Interviewer: The target is Protein beta, from Pseudomonadota: MRALDEVNYIPLLSLRPAEMQALEELPERDKDLLLPFFQLGPWTTAHHLSSALTRMEESYGDRPCFVTLAEPDQNGGDRPVHQQLAALRNPENGYDAWCKFIENQSNFIPAVQLHTPTQLNTQVSRLHSLGRGLIVSVEQAGFAGLTALAQIIGTLTDAGSGVVFLLDFGKIRDANAVEGRALDLSQQVLQVAPQSFISISASSFPDSFGTCTGQEIYERVAFNNAASKAGTRLIYSDRGSARAERQLGGGGPPIPRIDYPLRGEWKFFRSEDGEDRIAAYIEQAQDVIRSSDWDADLRIWGTQMIERTALGDHSAIVSPKRSTAARINIHLHRQLFYGNPDAMYDTDDEWSD

The starting binder is: DYEEIFEEFKERFSKMVERLSEKFKGKSSKYYKDEFFDLIIKFIRWFIRKIRRRFRDDDDDEIRELIYEFYLYAYKVVKKVLKKLFKR

This is the structural model for those sequences.
Amino acid sequence: MRALDEVNYIPLLSLRPAEMQALEELPERDKDLLLPFFQLGPWTTAHHLSSALTRMEESYGDRPCFVTLAEPDQNGGDRPVHQQLAALRNPENGYDAWCKFIENQSNFIPAVQLHTPTQLNTQVSRLHSLGRGLIVSVEQAGFAGLTALAQIIGTLTDAGSGVVFLLDFGKIRDANAVEGRALDLSQQVLQVAPQSFISISASSFPDSFGTCTGQEIYERVAFNNAASKAGTRLIYSDRGSARAERQLGGGGPPIPRIDYPLRGEWKFFRSEDGEDRIAAYIEQAQDVIRSSDWDADLRIWGTQMIERTALGDHSAIVSPKRSTAARINIHLHRQLFYGNPDAMYDTDDEWSD
Amino acid sequence: DYEEIFEEFKERFSKMVERLSEKFKGKSSKYYKDEFFDLIIKFIRWFIRKIRRRFRDDDDDEIRELIYEFYLYAYKVVKKVLKKLFKR
Repeated sequence: MRALDEVNYIPLLSLRPAEMQALEELPERDKDLLLPFFQLGPWTTAHHLSSALTRMEESYGDRPCFVTLAEPDQNGGDRPVHQQLAALRNPENGYDAWCKFIENQSNFIPAVQLHTPTQLNTQVSRLHSLGRGLIVSVEQAGFAGLTALAQIIGTLTDAGSGVVFLLDFGKIRDANAVEGRALDLSQQVLQVAPQSFISISASSFPDSFGTCTGQEIYERVAFNNAASKAGTRLIYSDRGSARAERQLGGGGPPIPRIDYPLRGEWKFFRSEDGEDRIAAYIEQAQDVIRSSDWDADLRIWGTQMIERTALGDHSAIVSPKRSTAARINIHLHRQLFYGNPDAMYDTDDEWSD
Repeated sequence: DYEEIFEEFKERFSKMVERLSEKFKGKSSKYYKDEFFDLIIKFIRWFIRKIRRRFRDDDDDEIRELIYEFYLYAYKVVKKVLKKLFKR
């Protein structure tokens, strides 16, 4: 089990190609420090849940990780994997199916399913007995009942020992939506579950990019403000600069765009002439490197993809998926080292002729 | 001055690319392309760090423009080599 008092970042990640590639390509050191919260769902068009589990292992190995079930996709169809996921949501006998699934995946730290309250005590007792820890993820609709829930969990888990309460604010449009409410909720939980940990999660990555050339990372601003006033340690969470909700297609292929995450904002690079998509990505990558925001010393997969694109490598950033993967990779890395930015740099590269 | 440094970059980068072209000759596969670009990027970043140390007190905007010119030149050289070395 990870030492939760040393974890500083719990990103919520979905089983989507860009997110899994971004995670897979993080340095091994990053993966050892990160504690991702996987939203388990179908892997692309695969028929079986085992494909999703294999992809998780390919991206993150057998490291401890938090796992919950993604919300069912209304457009997902009726493949065997949908039936497998539905079976894991069955509340019978204290969510027996979910508990057995977790028992069979030794590296999974389970989320507590909350939909059927009469099954809560049995589920929590069984999952807690595994000694791996728990995560209790509560969305805004559940905030009114949070104190009562935390009281129950605390009673069953030795005052919340090994428990993370993740307060998921979802999509936000500014930092003020989160700060005061997060402080109040954190105090309420810790009053009744004083051994627990609090994670604050939100997502602000924009849905559309009209004339926007950059945006603050409101979830980080809100977290920093709340953490500075909390009197206890809070754990940062977000969606890794992915959107909180699935985007439906807008009626045409996306215009090429490269997004460059900084410590506290994202910068967006688009070209006026998007007809030649390969040329557009090359130009955008060169614009990133030219910008005053470019950090030539930051060497990770995502920044190398930008450099390779700028050098004409058509296999680097050639699609929206690859662009998104590069963004998420850089964002995860920068946020992981937010409080210790010197640690995010590689050792010096040596070169001899 | 900056013109002298740019000429040094062009000379050294071209020599380095020639050496890499010999190293990867006959190894025209996708996975060798990753190694090729990794080495090119290592050289560029090393040279940038050398320049930043040498011109530490100079205007940051002028150094950024010089670095941008490095990448533009490198793009031209690499584009030619990619057509020969990793065809398709």

Designer: All structures and binding effects here are computed predictions, untested by experiment.

Interviewer: What's the likely effect of the binder mutations F37K, I41R and K42R?

Designer: On the target, whose contact residues are all numbered above 280, F37 rests against R308, L311 and D313, I41 against E307 and R308, and K42 against R299 and W351. Likely a large loss in binding. No reliable pose emerges. Replacing two hydrophobic side chains with positive ones near R308 may be responsible.

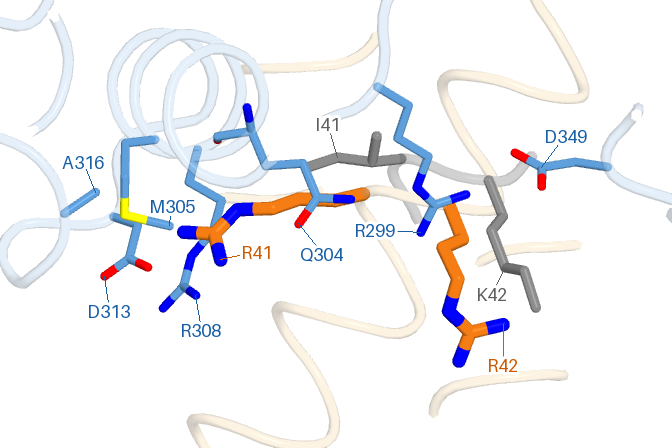
K42R and I41R laid onto the earlier pose near target R299 and R308, with old side chains gray, new ones orange and target residues blue. Here and below, any dashes link polar atoms that lie close in one sampled model; some don't hold up in repeat predictions, and the text doesn't count them.

Interviewer: Would ordering R19H, I44V and R45F give me a better binder?

Designer: R19 grazes D353 and I44 touches L311. R45 lies against R299, hydrogen-bonds to T303 and the L298 backbone, and pairs with E307. No, an equivalent binder is predicted. F45 meets D297 and R299, V44 only brushes E307, and H19 has no steady contact. A new D38 salt bridge to R308 may help offset the lost bonds.

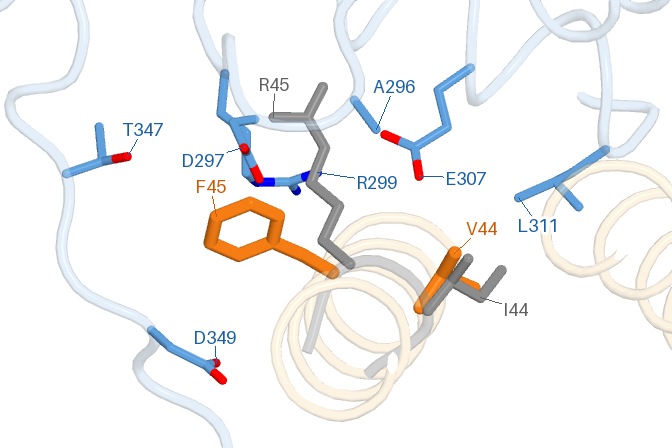
R45F and I44V near target D297, R299, E307 and L311.

Interviewer: In which direction do I41A, R45E and R64P push binding?

Designer: I41 and R45 both contact E307, and R64 touches S292. Sharply downward, in the prediction, with no dependable pose. Lost packing, an acid near E307 and a proline within a helix could each contribute.

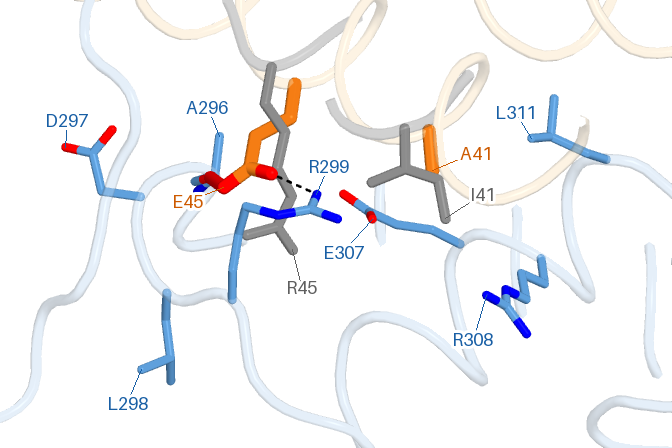
R45E and I41A near target R299, E307 and R308.

Interviewer: What's the likely effect of L39S, R49L and Y68M?

Designer: L39 touches W351, R49 pairs with D348, and Y68 lies against Q286 and R290. Likely a loss. M68 reaches I289 and R290, but S39 and L49 lose steady contact, which may explain the decline.

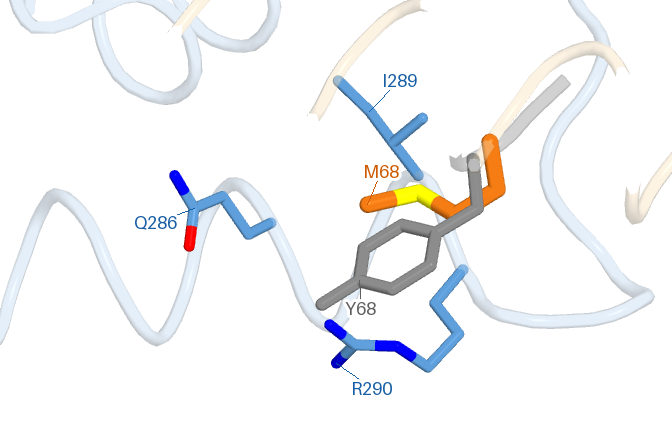
Y68M near target Q286, I289 and R290.

Interviewer: Would D34K alone give me a better binder?

Designer: D34 forms a salt bridge with R308. No, a worse one is expected. K34 puts a positive charge beside that arginine, presumably turning attraction into repulsion.

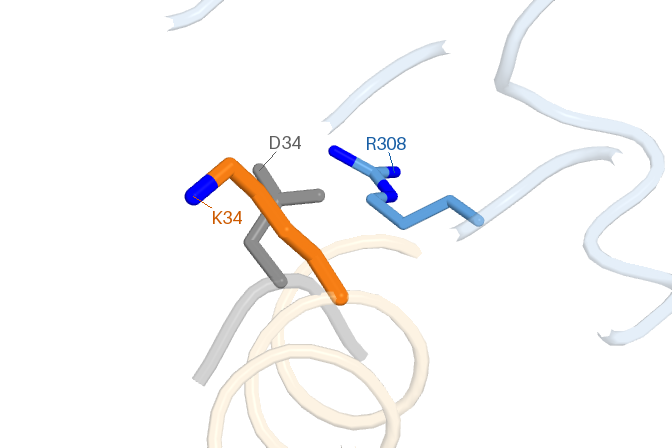
D34K beside target R308.

Interviewer: Which way do I44E, R45Q and E65Q push binding?

Designer: I44 touches L311, R45 pairs with E307, and E65 skims R290. Steeply downward, by prediction, and the pose is uncertain. One possible cause is an acid entering a hydrophobic contact just as E307 loses its positive partner.

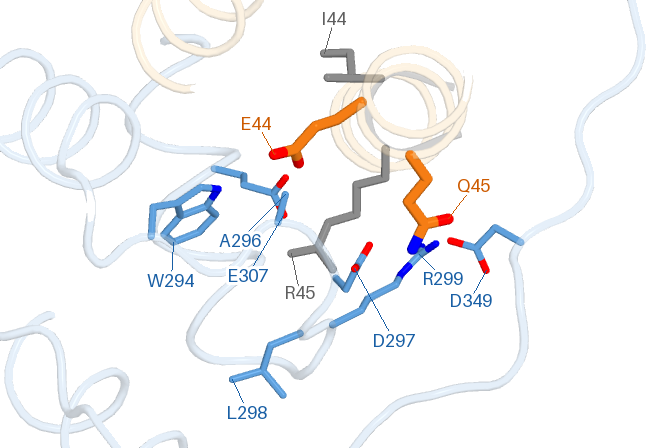
R45Q and I44E laid onto the earlier pose near target W294, R299 and E307.

Interviewer: What's the likely effect of R19K, D38L and A74R?

Designer: The old contacts are light: R19 with D353, D38 with R299 and Q304, and A74 with L311. Likely a large loss, without a trustworthy pose. Arginine may not fit in alanine's space, or the acid near R299 may matter.

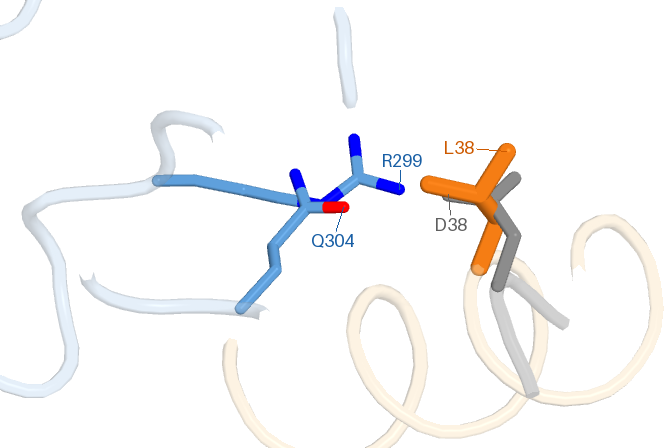
D38L near target R299 and Q304.

Interviewer: Would ordering Y2F, L39I and D57N improve on what I have?

Designer: Only L39 has a steady partner, W351. No, an equivalent binder is predicted. I39 still lies against W351, probably doing the same job, and the other two stay off the target. The starting design remains the running best.

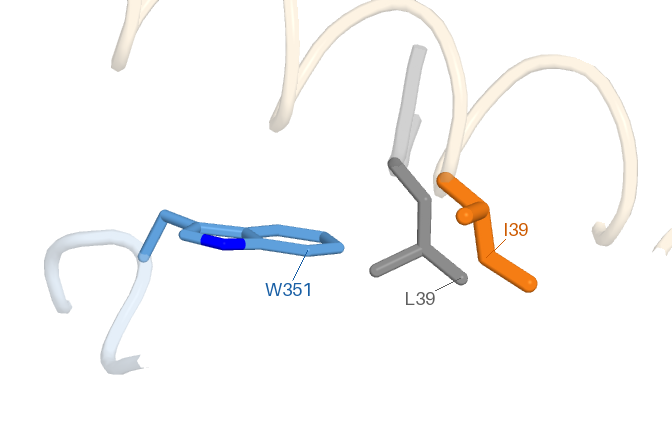
L39I beside target W351.

Interviewer: In which direction does R45H push binding?

Designer: R45 bonds to L298, T303 and E307, but sits close to the positive R299. Upward, in the prediction, making this the running best. H45 fits against R299 and E307 and hydrogen-bonds to E307 and the A296 backbone. Meanwhile R49 switches from D348 to D349. A mostly neutral histidine plausibly keeps polar bonding while easing repulsion from R299.

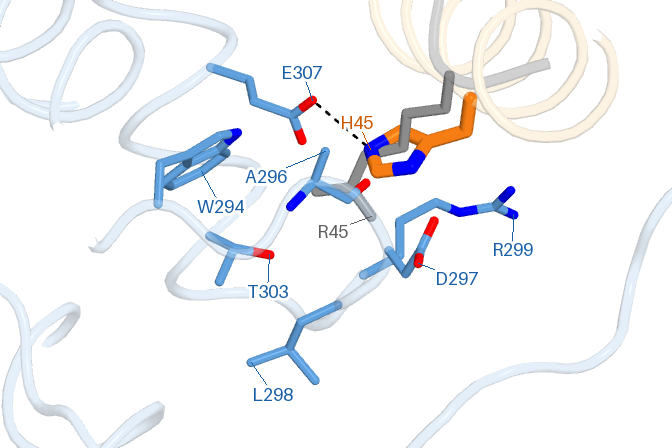
R45H near target A296, R299 and E307.

Interviewer: What's the likely effect of adding R88W?

Designer: R88, at the binder's tail, has no steady contact. Likely no real change, so it isn't kept. W88 reaches D313 and H314, while the R49 bridge to D349 disappears. An added contact need not bring a net gain.

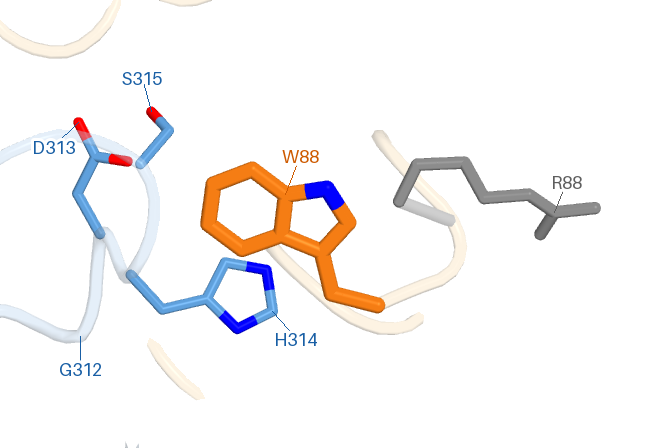
R88W near target D313 and H314, with the old binder laid onto the new pose.

Interviewer: Would R19I, L39K, I40T and H45D give me a better binder?

Designer: R19, L39 and I40 lightly touch D353, W351 and L311 respectively, and H45 bonds to A296 and E307. No, a far worse one is predicted. D45 pairs with R299 but sits near the negative E307. T40 settles against L311, while K33 and R49 lose their salt bridges. Repulsion from E307 is a plausible cause, though this step doesn't isolate it.

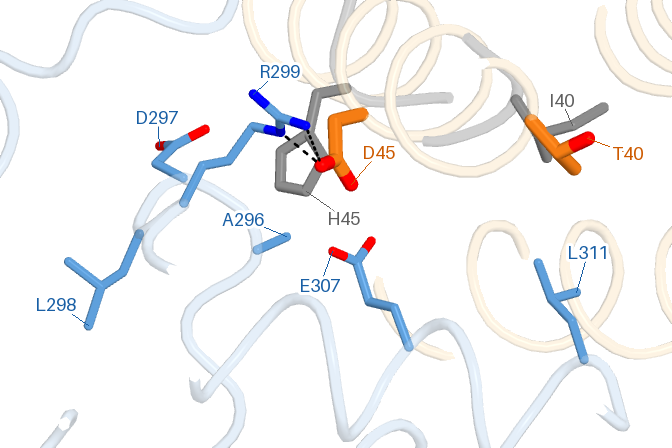
H45D and I40T near target R299, E307 and L311.

Interviewer: Which way do K33R, I41L, R49K and R52S push binding?

Designer: K33 pairs with D313, R49 with D349, and R52 with D297, while I41 sits against Q304, E307 and R308. Upward, as modelled, and all four carry forward. R33 keeps D313 and adds a hydrogen bond to S315, despite approaching R308. L41 keeps the same partners, and K49 and S52 lose steady contact. The added bond or a better leucine fit might outweigh those losses.

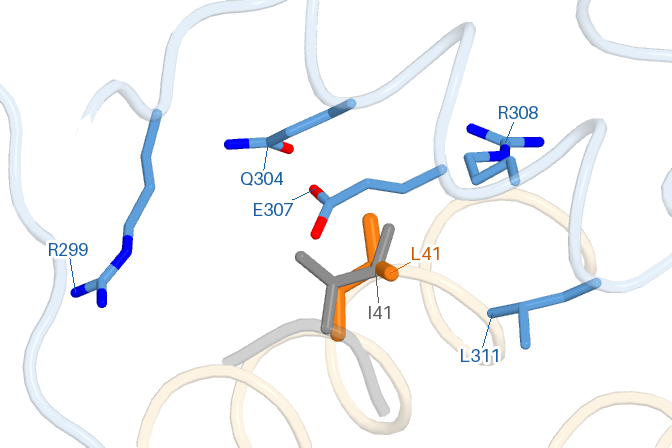
I41L near target Q304, E307 and R308.

Interviewer: What's the likely effect of K30Q, S52K and Y75F?

Designer: K30 and S52 have no steady partners, and Y75 touches I282, L311 and G312. Likely a gain, giving a new running best. Q30 hydrogen-bonds to S315, K52 restores the bridge to D297, and F75 nestles against Q286, A310 and L311. Y71 also gains a hydrogen bond to W294. Any of these could contribute.

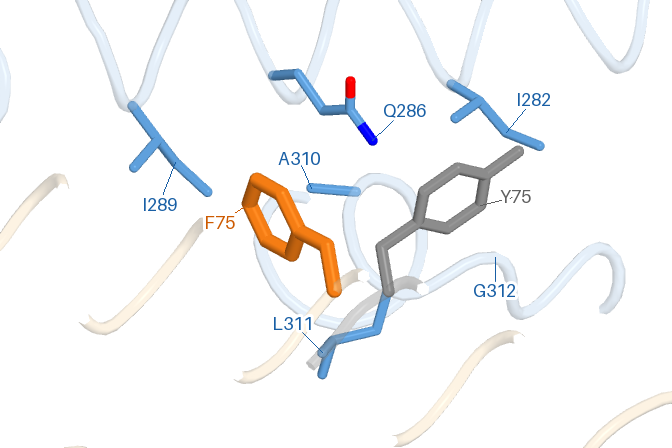
Y75F near target Q286, A310 and L311.

Interviewer: Would ordering R19Q, L39E, K49R and F75M improve on that?

Designer: R19 has no steady contact, L39 grazes W351, K49 skims T347 through D349, and F75 covers Q286, A310 and L311. No, a worse binder is expected. M75 retains only L311, and the other three make glancing contacts at most. Y71 loses its W294 bond and V78 leaves L311, so removing the ring may loosen this patch.

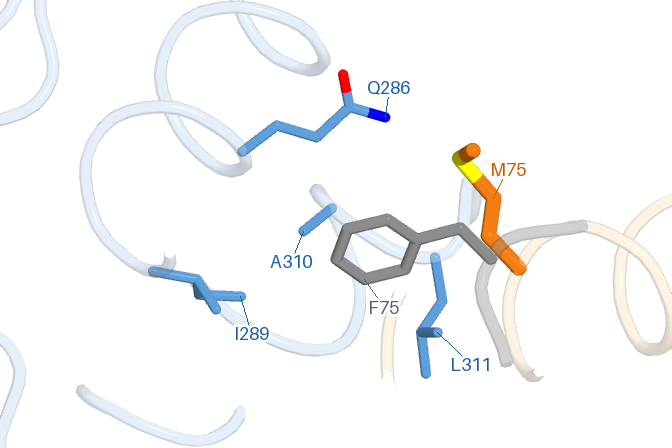
F75M near target Q286, A310 and L311.

Interviewer: In which direction do F43W, H45Q, R64K and L82Q push binding?

Designer: F43 touches W351, H45 bonds to A296 and E307, R64 meets S292, and L82 meets G312. Downward, by prediction. W43 keeps W351, Q45 hydrogen-bonds to R299, and K64 and Q82 bond to the S292 and G312 backbones. These may not repay the loss of histidine's bonds, F37's contact with L311 and Y71's bond to W294.

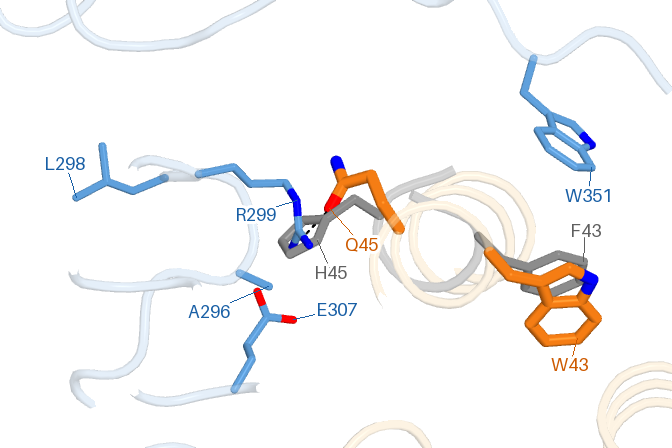
H45Q and F43W near target R299, E307 and W351.

Interviewer: Which design is best overall?

Designer: The one carrying K30Q, K33R, I41L, R45H, R49K, R52K and Y75F relative to the start, which it is predicted to far outperform: DYEEIFEEFKERFSKMVERLSEKFKGKSSQYYRDEFFDLILKFIHWFIKKIKRRFRDDDDDEIRELIYEFYLYAFKVVKKVLKKLFKR

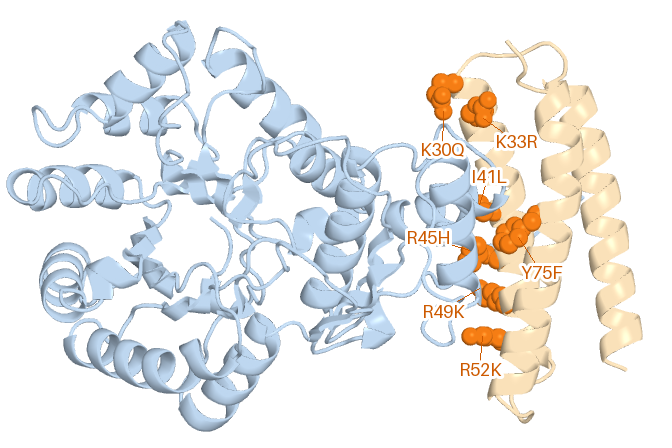
The final complex, with the target pale blue, the binder pale orange and side chains that differ from the start as orange spheres.

Interviewer: What does this target want from a binder?

Designer: The predictions favor histidine at binder position 45, between the target's opposite charges R299 and E307, and an acid at 34 facing R308. Single mutations support both.

Evidence elsewhere comes from grouped mutations and modelled contacts. It favors hydrophobic side chains at 37 and 41 against R308 and its neighbours, and aromatic rings at 68, 71 and 75 over the surface around I289 and L311. M16, F43 and W46 gather around target W351. At the edges, it favors a hydrogen-bonding residue at 30 for S315 and positive charges at 33 and 52 for D313 and D297.

The predictions argue against a positive charge at 34. Less certainly, since other mutations came along, they also disfavor acids at 44 or 45, charges at 37 and 41, proline at 64 and arginine at 74.